# Replacements in a minibinder against a Roseibium DUF1801 protein

The target was a DUF1801 domain-containing protein from unclassified Roseibium.

Target sequence: MKEETQSDEIYGHYAPPVRQRLLQLRRLILETARKNAAVGDLQETLKWGQPSFMTVKPKTGTTIRIDKDKSEVSDVVLFVHCQTSLVSEWRVLYPHLCFGGNRSVHFRADEPLPEAEISQMVSMALRYHLYKAPRTVS

Starting binder sequence: NPPGLSAAERRRFRLRFRELLRRLGGEEAREALFREFQAYMARVKGAEVSEEAFGELLDIIEDEERREEQ

Co-folded model of the target and the binder:
Amino acid sequence: MKEETQSDEIYGHYAPPVRQRLLQLRRLILETARKNAAVGDLQETLKWGQPSFMTVKPKTGTTIRIDKDKSEVSDVVLFVHCQTSLVSEWRVLYPHLCFGGNRSVHFRADEPLPEAEISQMVSMALRYHLYKAPRTVS
Amino acid sequence: NPPGLSAAERRRFRLRFRELLRRLGGEEAREALFREFQAYMARVKGAEVSEEAFGELLDIIEDEERREEQ
């Protein structure tokens, strides 16, 4: 009940097919973090109107954001920071997915989400500083 | 990519975004800021900018806001 009320506050304004897909993305993000002991606690917040997921203590990865997409070719989007190498790496791994610049991957609401690929991409984002920061300890 | 925005220009957009967020919902604030960014880039830099370029601006100004809060 408390969780449903918080979800309604963050996700309630999205149209139902988009909201359903965003909640699926949310589930995949939270499950991926739970399955990886190196990832610290995830903090879910609303940042500039977008659901955002941040690793905190330790900061092991980069922030993930999700939102609706207003383009005619996709309905939902997952964002990572434009200065990471994540999207360039994802293009090599999953050339059949739809990416934007250096910061996004896009999905339609009328197709099943590719959950295995999304879980892998989320795992890479949530652990980004573990494999991309060899000079920094703790 | 919005090329050549100075730190002062990015700070202007960051402060403007805070103001818009205070008055509007998150989505409306982003849309309003995007329109202001497009108008500024067209008038001052002679450039058309995409939603992708705007997204990159938002990523960068969020980082700058976090660094200032440290």

All structures and outcomes were computational predictions, not measurements.

## E27Q, E56Y and D59E

Binder E27 formed a salt bridge with target K68, and E56 touched target C82. Binder D59 hydrogen-bonded to target H81 and C82 and paired with R103. The predicted effect on binding was strongly negative. No reliable pose emerged, although lengthening the well-connected D59 may have contributed.

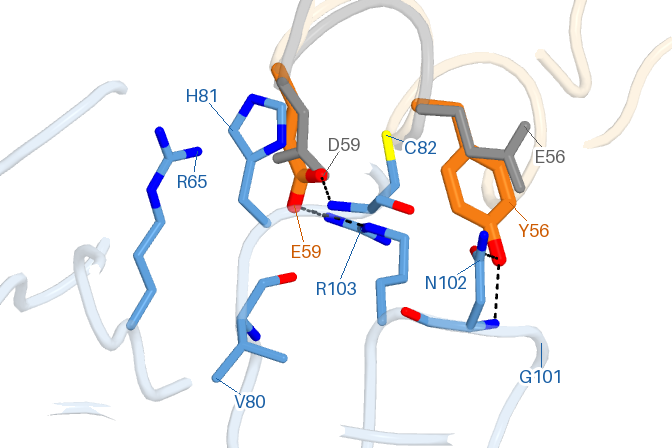
D59E and E56Y near target H81, C82 and R103, with old side chains gray, new ones orange and target residues blue. These views use one predicted model apiece and draw its polar contacts as dashes; the text goes by what most predictions agree on, which may be fewer bonds.

## F17G, F34K and E56N

Binder F17 lay against target W48 and E56 against target C82, while F34 had no consistent contact. The modelled interaction benefited greatly, and this candidate became the parent sequence.

N56 retained the contact and K34 made none. G17 only grazed target W48, which binder A29 and L33 now reached, although binder E27 and R30 lost some contacts. Removing the phenyl ring may have let helix 2 settle against the tryptophan, but this replacement was not isolated.

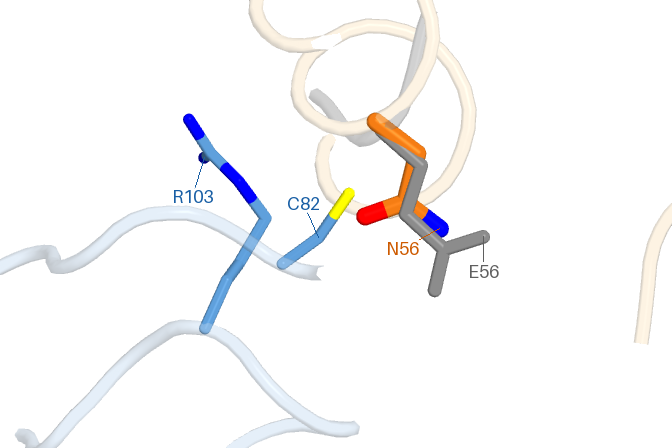
E56N beside target C82 and R103.

## L33M, N56D and I60T

Binder L33, N56 and I60 touched target W48, C82 and Q83, respectively. Predicted affinity was compromised, and the parent sequence was kept. M33 and D56 preserved their contacts, and D56 added a salt bridge to target R103, but T60 lost target Q83. The lost packing may have outweighed the new charge pair.

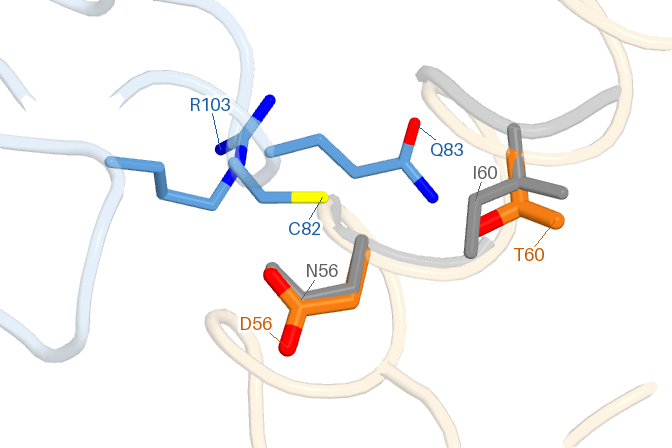
N56D and I60T with target C82, Q83 and R103.

## L21M, L33P, E62A and D63N

Binder L21 and L33 rested on target W48, E62 paired with target K47 and R65, and D63 hydrogen-bonded to target H81. In the prediction, the candidate looked like a much worse binder than the parent sequence and was dropped. It could not be placed confidently. Proline may have distorted helix 2, and removing two acids may have compounded the damage.

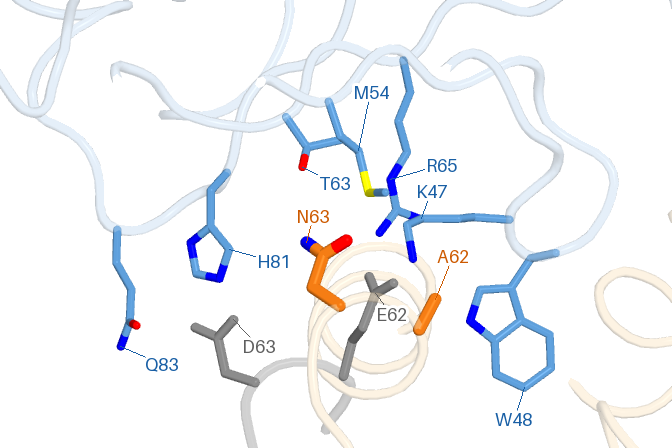
E62A and D63N laid onto the parent's pose, near target K47, R65 and H81.

## E52N

Binder E52 only brushed target residues G100 to R103. The computed effect on binding was neutral, and E52 was retained. N52 hydrogen-bonded to target S104 and the G100 backbone and leaned on R103. These bonds may merely have replaced bonds to water.

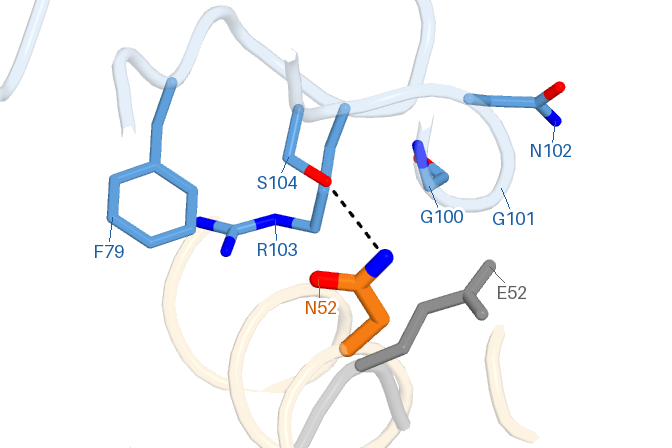
E52N near target G100, R103 and S104.

## L21M, L33Y and G55S

Binder L21 and L33 contacted target W48, and the G55 backbone hydrogen-bonded to target R103. The predicted interaction suffered severely, so the parent sequence stood. Without a dependable pose, crowding by the larger residues at 33 or 55 remained only a possible cause.

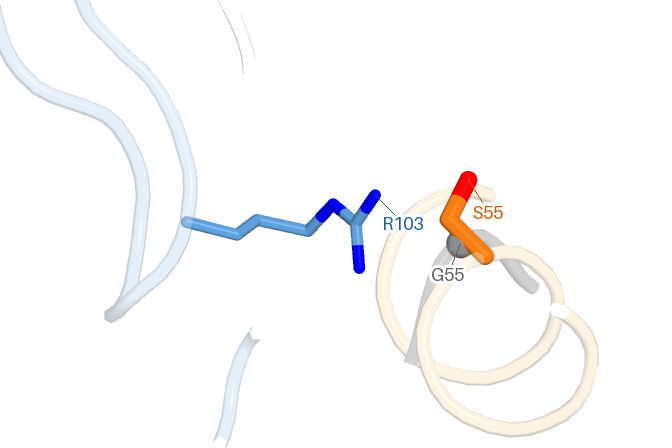
G55S beside target R103.

## E27D, E52L, L58I and D59N

Binder E27 paired with target K70 near the like-charged D67, E52 skimmed the target's G101 loop, and L58 touched target W48. Binder D59 engaged target H81, C82 and R103. Expected affinity was heavily compromised, and the candidate was discarded. Its pose was uncertain. Neutralizing D59 would remove a salt bridge, though the other replacements could also have mattered.

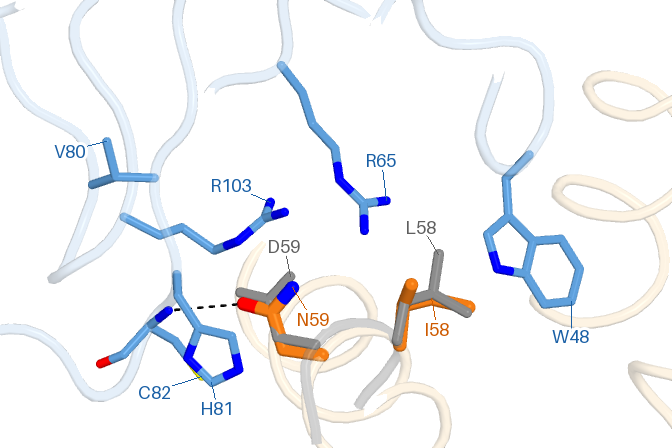
D59N and L58I near target W48, H81, C82 and R103.

## G55E

Binder G55, in helix 3, bonded to target R103 through its backbone. The modelled candidate looked far weaker than the parent sequence and was not adopted.

E55 kept that bond, paired with target R65 and pressed against F79 and R103. However, binder E51 lost target S71, and binder D59 lost its backbone bond to target H81. Accommodating a side chain here probably shifted the helix.

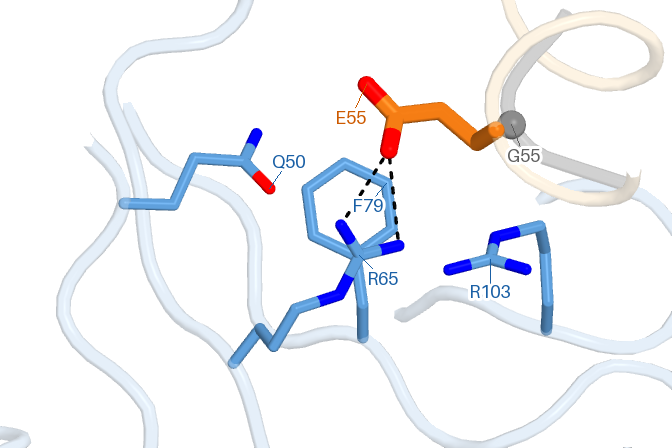
G55E among target R65, F79 and R103.

## R30Y

Binder R30, in helix 2, lay against target W48 and K70, close to the lysine's positive charge. The predicted effect on binding was positive, and R30Y entered the parent sequence.

Y30 kept both contacts, while binder E27 and E31 gained salt bridges to target K68 and K70, respectively, and binder D59 gained packing against target R103. Tyrosine likely preserved the fit while relieving repulsion.

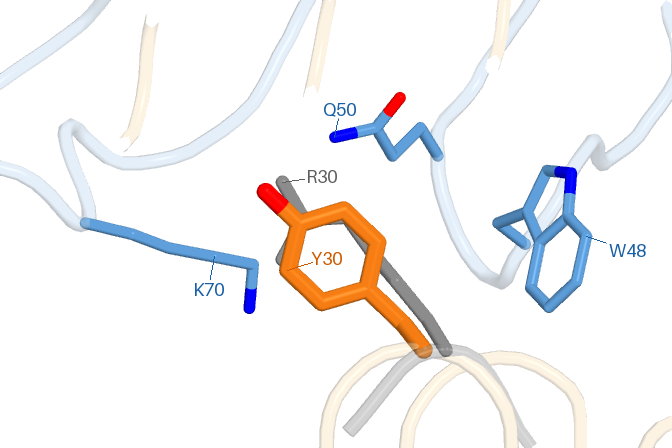
R30Y with target W48, Q50 and K70.

## E27S, E51Y, G55W and I60W

Binder E27 paired with target K68 and K70, and E51 touched target K70 and S71. Binder G55 and I60 met target R103 and Q83, respectively. The computed interaction suffered greatly, and the candidate was rejected. No trustworthy pose was found, perhaps because three new aromatic rings obstructed helix 3.

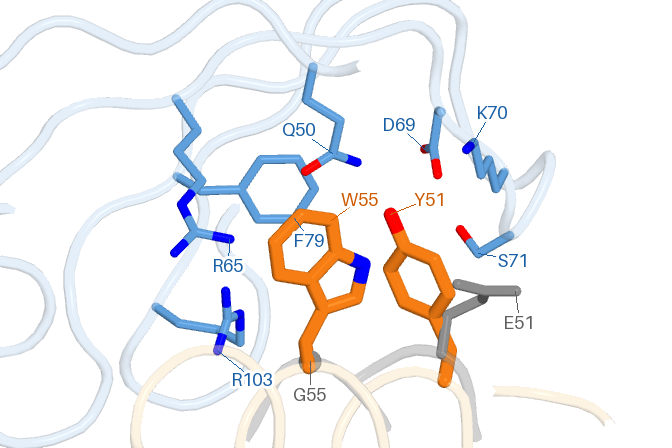
E51Y and G55W near target K70, S71 and R103.

## L21R

Binder L21, in helix 1, rested against target W48. Predicted affinity was essentially unaltered, and the parent sequence was retained. R21 still touched the tryptophan, and binder D59 gained a salt bridge to target R65. Arginine's long side chain apparently substituted for leucine's packing.

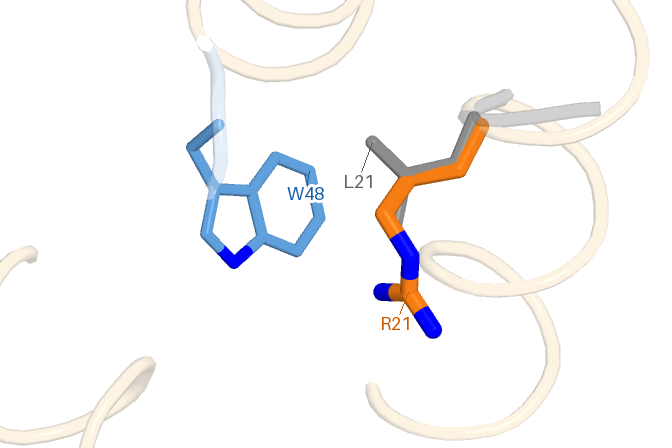
L21R beside target W48.

## L21R, Y30W, Q38R and R66E

Binder L21 touched target W48, and Y30 touched target W48 and K70. Binder Q38 and R66 had no stable contacts. The candidate was predicted to bind much worse than the parent sequence and was set aside.

R21 and W30 kept their contacts, and E66 paired with target K47. However, binder E31 lost its bridge to target K70, and D59 its packing against target R103. As L21R alone was tolerated, the bulkier W30 was a plausible but unproven cause.

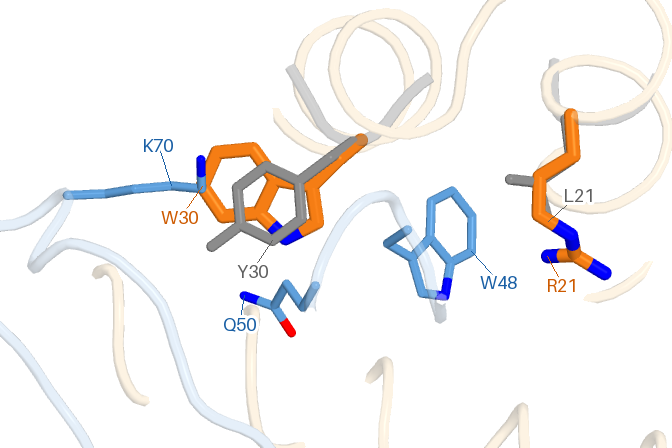
Y30W and L21R near target W48, Q50 and K70.

## E27A

Binder E27 formed salt bridges with target K68 and K70. The modelled effect on binding was neutral, and E27 stayed. A27 only grazed target W48 and G49, suggesting that the bridges contributed little overall.

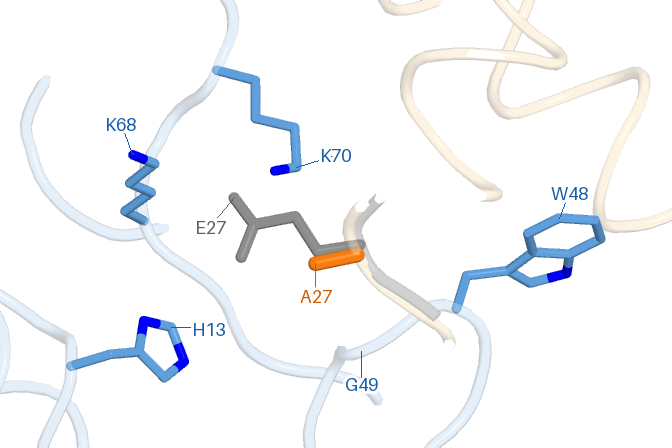
E27A with target W48, G49, K68 and K70.

## P3T, L21R, A47E and E69R

Of these binder residues, only L21 had a persistent contact, with target W48. The predicted interaction benefited, and all four replacements entered the parent sequence.

R21 kept that contact, and the other three still made none. Binder P2 newly reached target C82 and Q83, while binder D59 lost its backbone bond to target H81. T3 may have repositioned its neighbor, but the contacts did not establish which replacement helped.

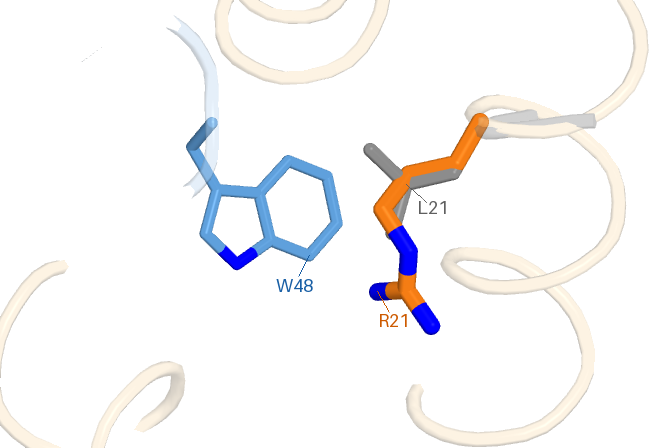
L21R next to target W48.

## E52L

Binder E52 now lay against target G101. Computed affinity was about the same, leaving the parent sequence unchanged. L52 touched target G100 and G101, and the position again appeared tolerant of different chemistry.

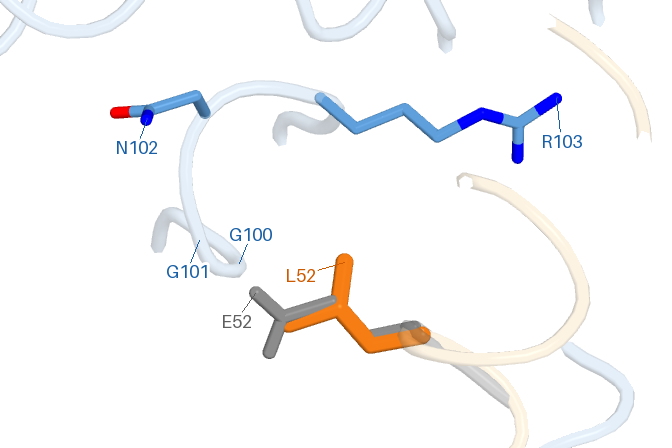
E52L beside target G100 and G101.

## G17L

Binder G17 made only glancing contact with target W48. The candidate looked far weaker than the parent sequence in the prediction, so glycine was kept.

L17 reached the tryptophan, but binder L33 lost it. Binder G55 and D59 also lost contacts with target R103, despite gains at target H81 and C82. Bulk here probably displaced more useful packing, consistent with the earlier candidate containing F17G.

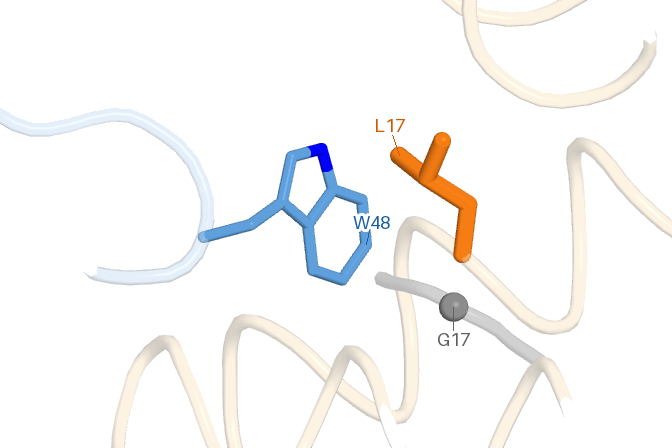
G17L beside target W48.

## P2V, E27A and I60V

Binder P2 touched target C82 and Q83, E27 paired with target K68 and K70, and I60 touched target Q83. The expected effect on binding was neutral, and the parent sequence stood. V2 preserved its contacts, A27 lost both bridges, and V60 scarcely reached target Q83. Lost packing at 60 therefore seemed an incomplete explanation for the earlier I60T-containing candidate.

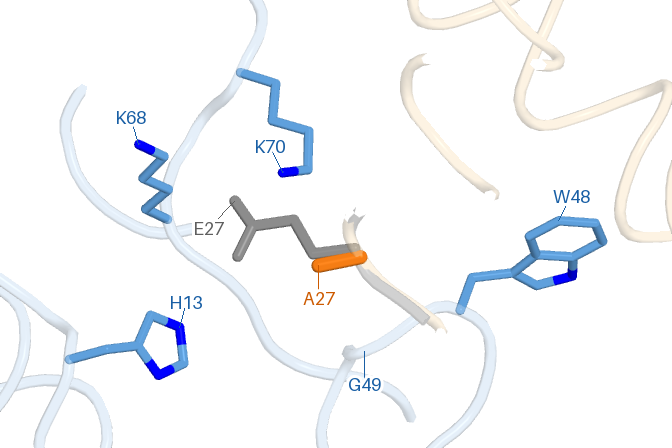
E27A near target W48, G49, K68 and K70.

## What the predictions favored

The best design carried P3T, F17G, L21R, R30Y, F34K, A47E, E56N and E69R. Its interface was confidently modelled, and it was predicted to bind far better than the starting binder.

Final sequence: NPTGLSAAERRRFRLRGRELRRRLGGEEAYEALKREFQAYMARVKGEEVSEEAFGNLLDIIEDEERRERQ

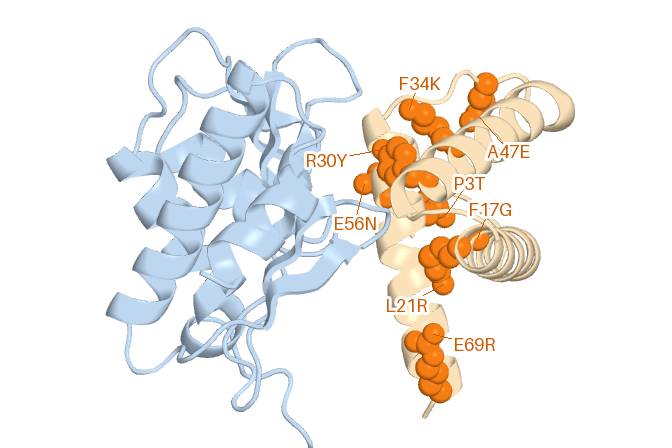
The final complex, with the target pale blue, the binder pale orange and side chains differing from the start as orange spheres.

The predictions favored surrounding target W48 with binder A29, Y30, L33 and L58, plus leucine or arginine at 21, while glycine at 17 left room. Beside target K70, tyrosine was preferred to arginine at binder position 30. In helix 3, they favored glycine at 55 and retained acids: D59 against target H81, C82 and R103, E62 against target W48 and R65, and D63 against target H81. These acids were changed only in combinations, so their individual importance remained an inference.

Binder positions 27 and 52 tolerated the single replacements tried. The predictions disfavored leucine at 17, glutamate at 55 and every combination that replaced L33, G55 or D59. New salt bridges brought no predicted gain in the candidates that added them at 55, 56 or 66 while losing existing packing.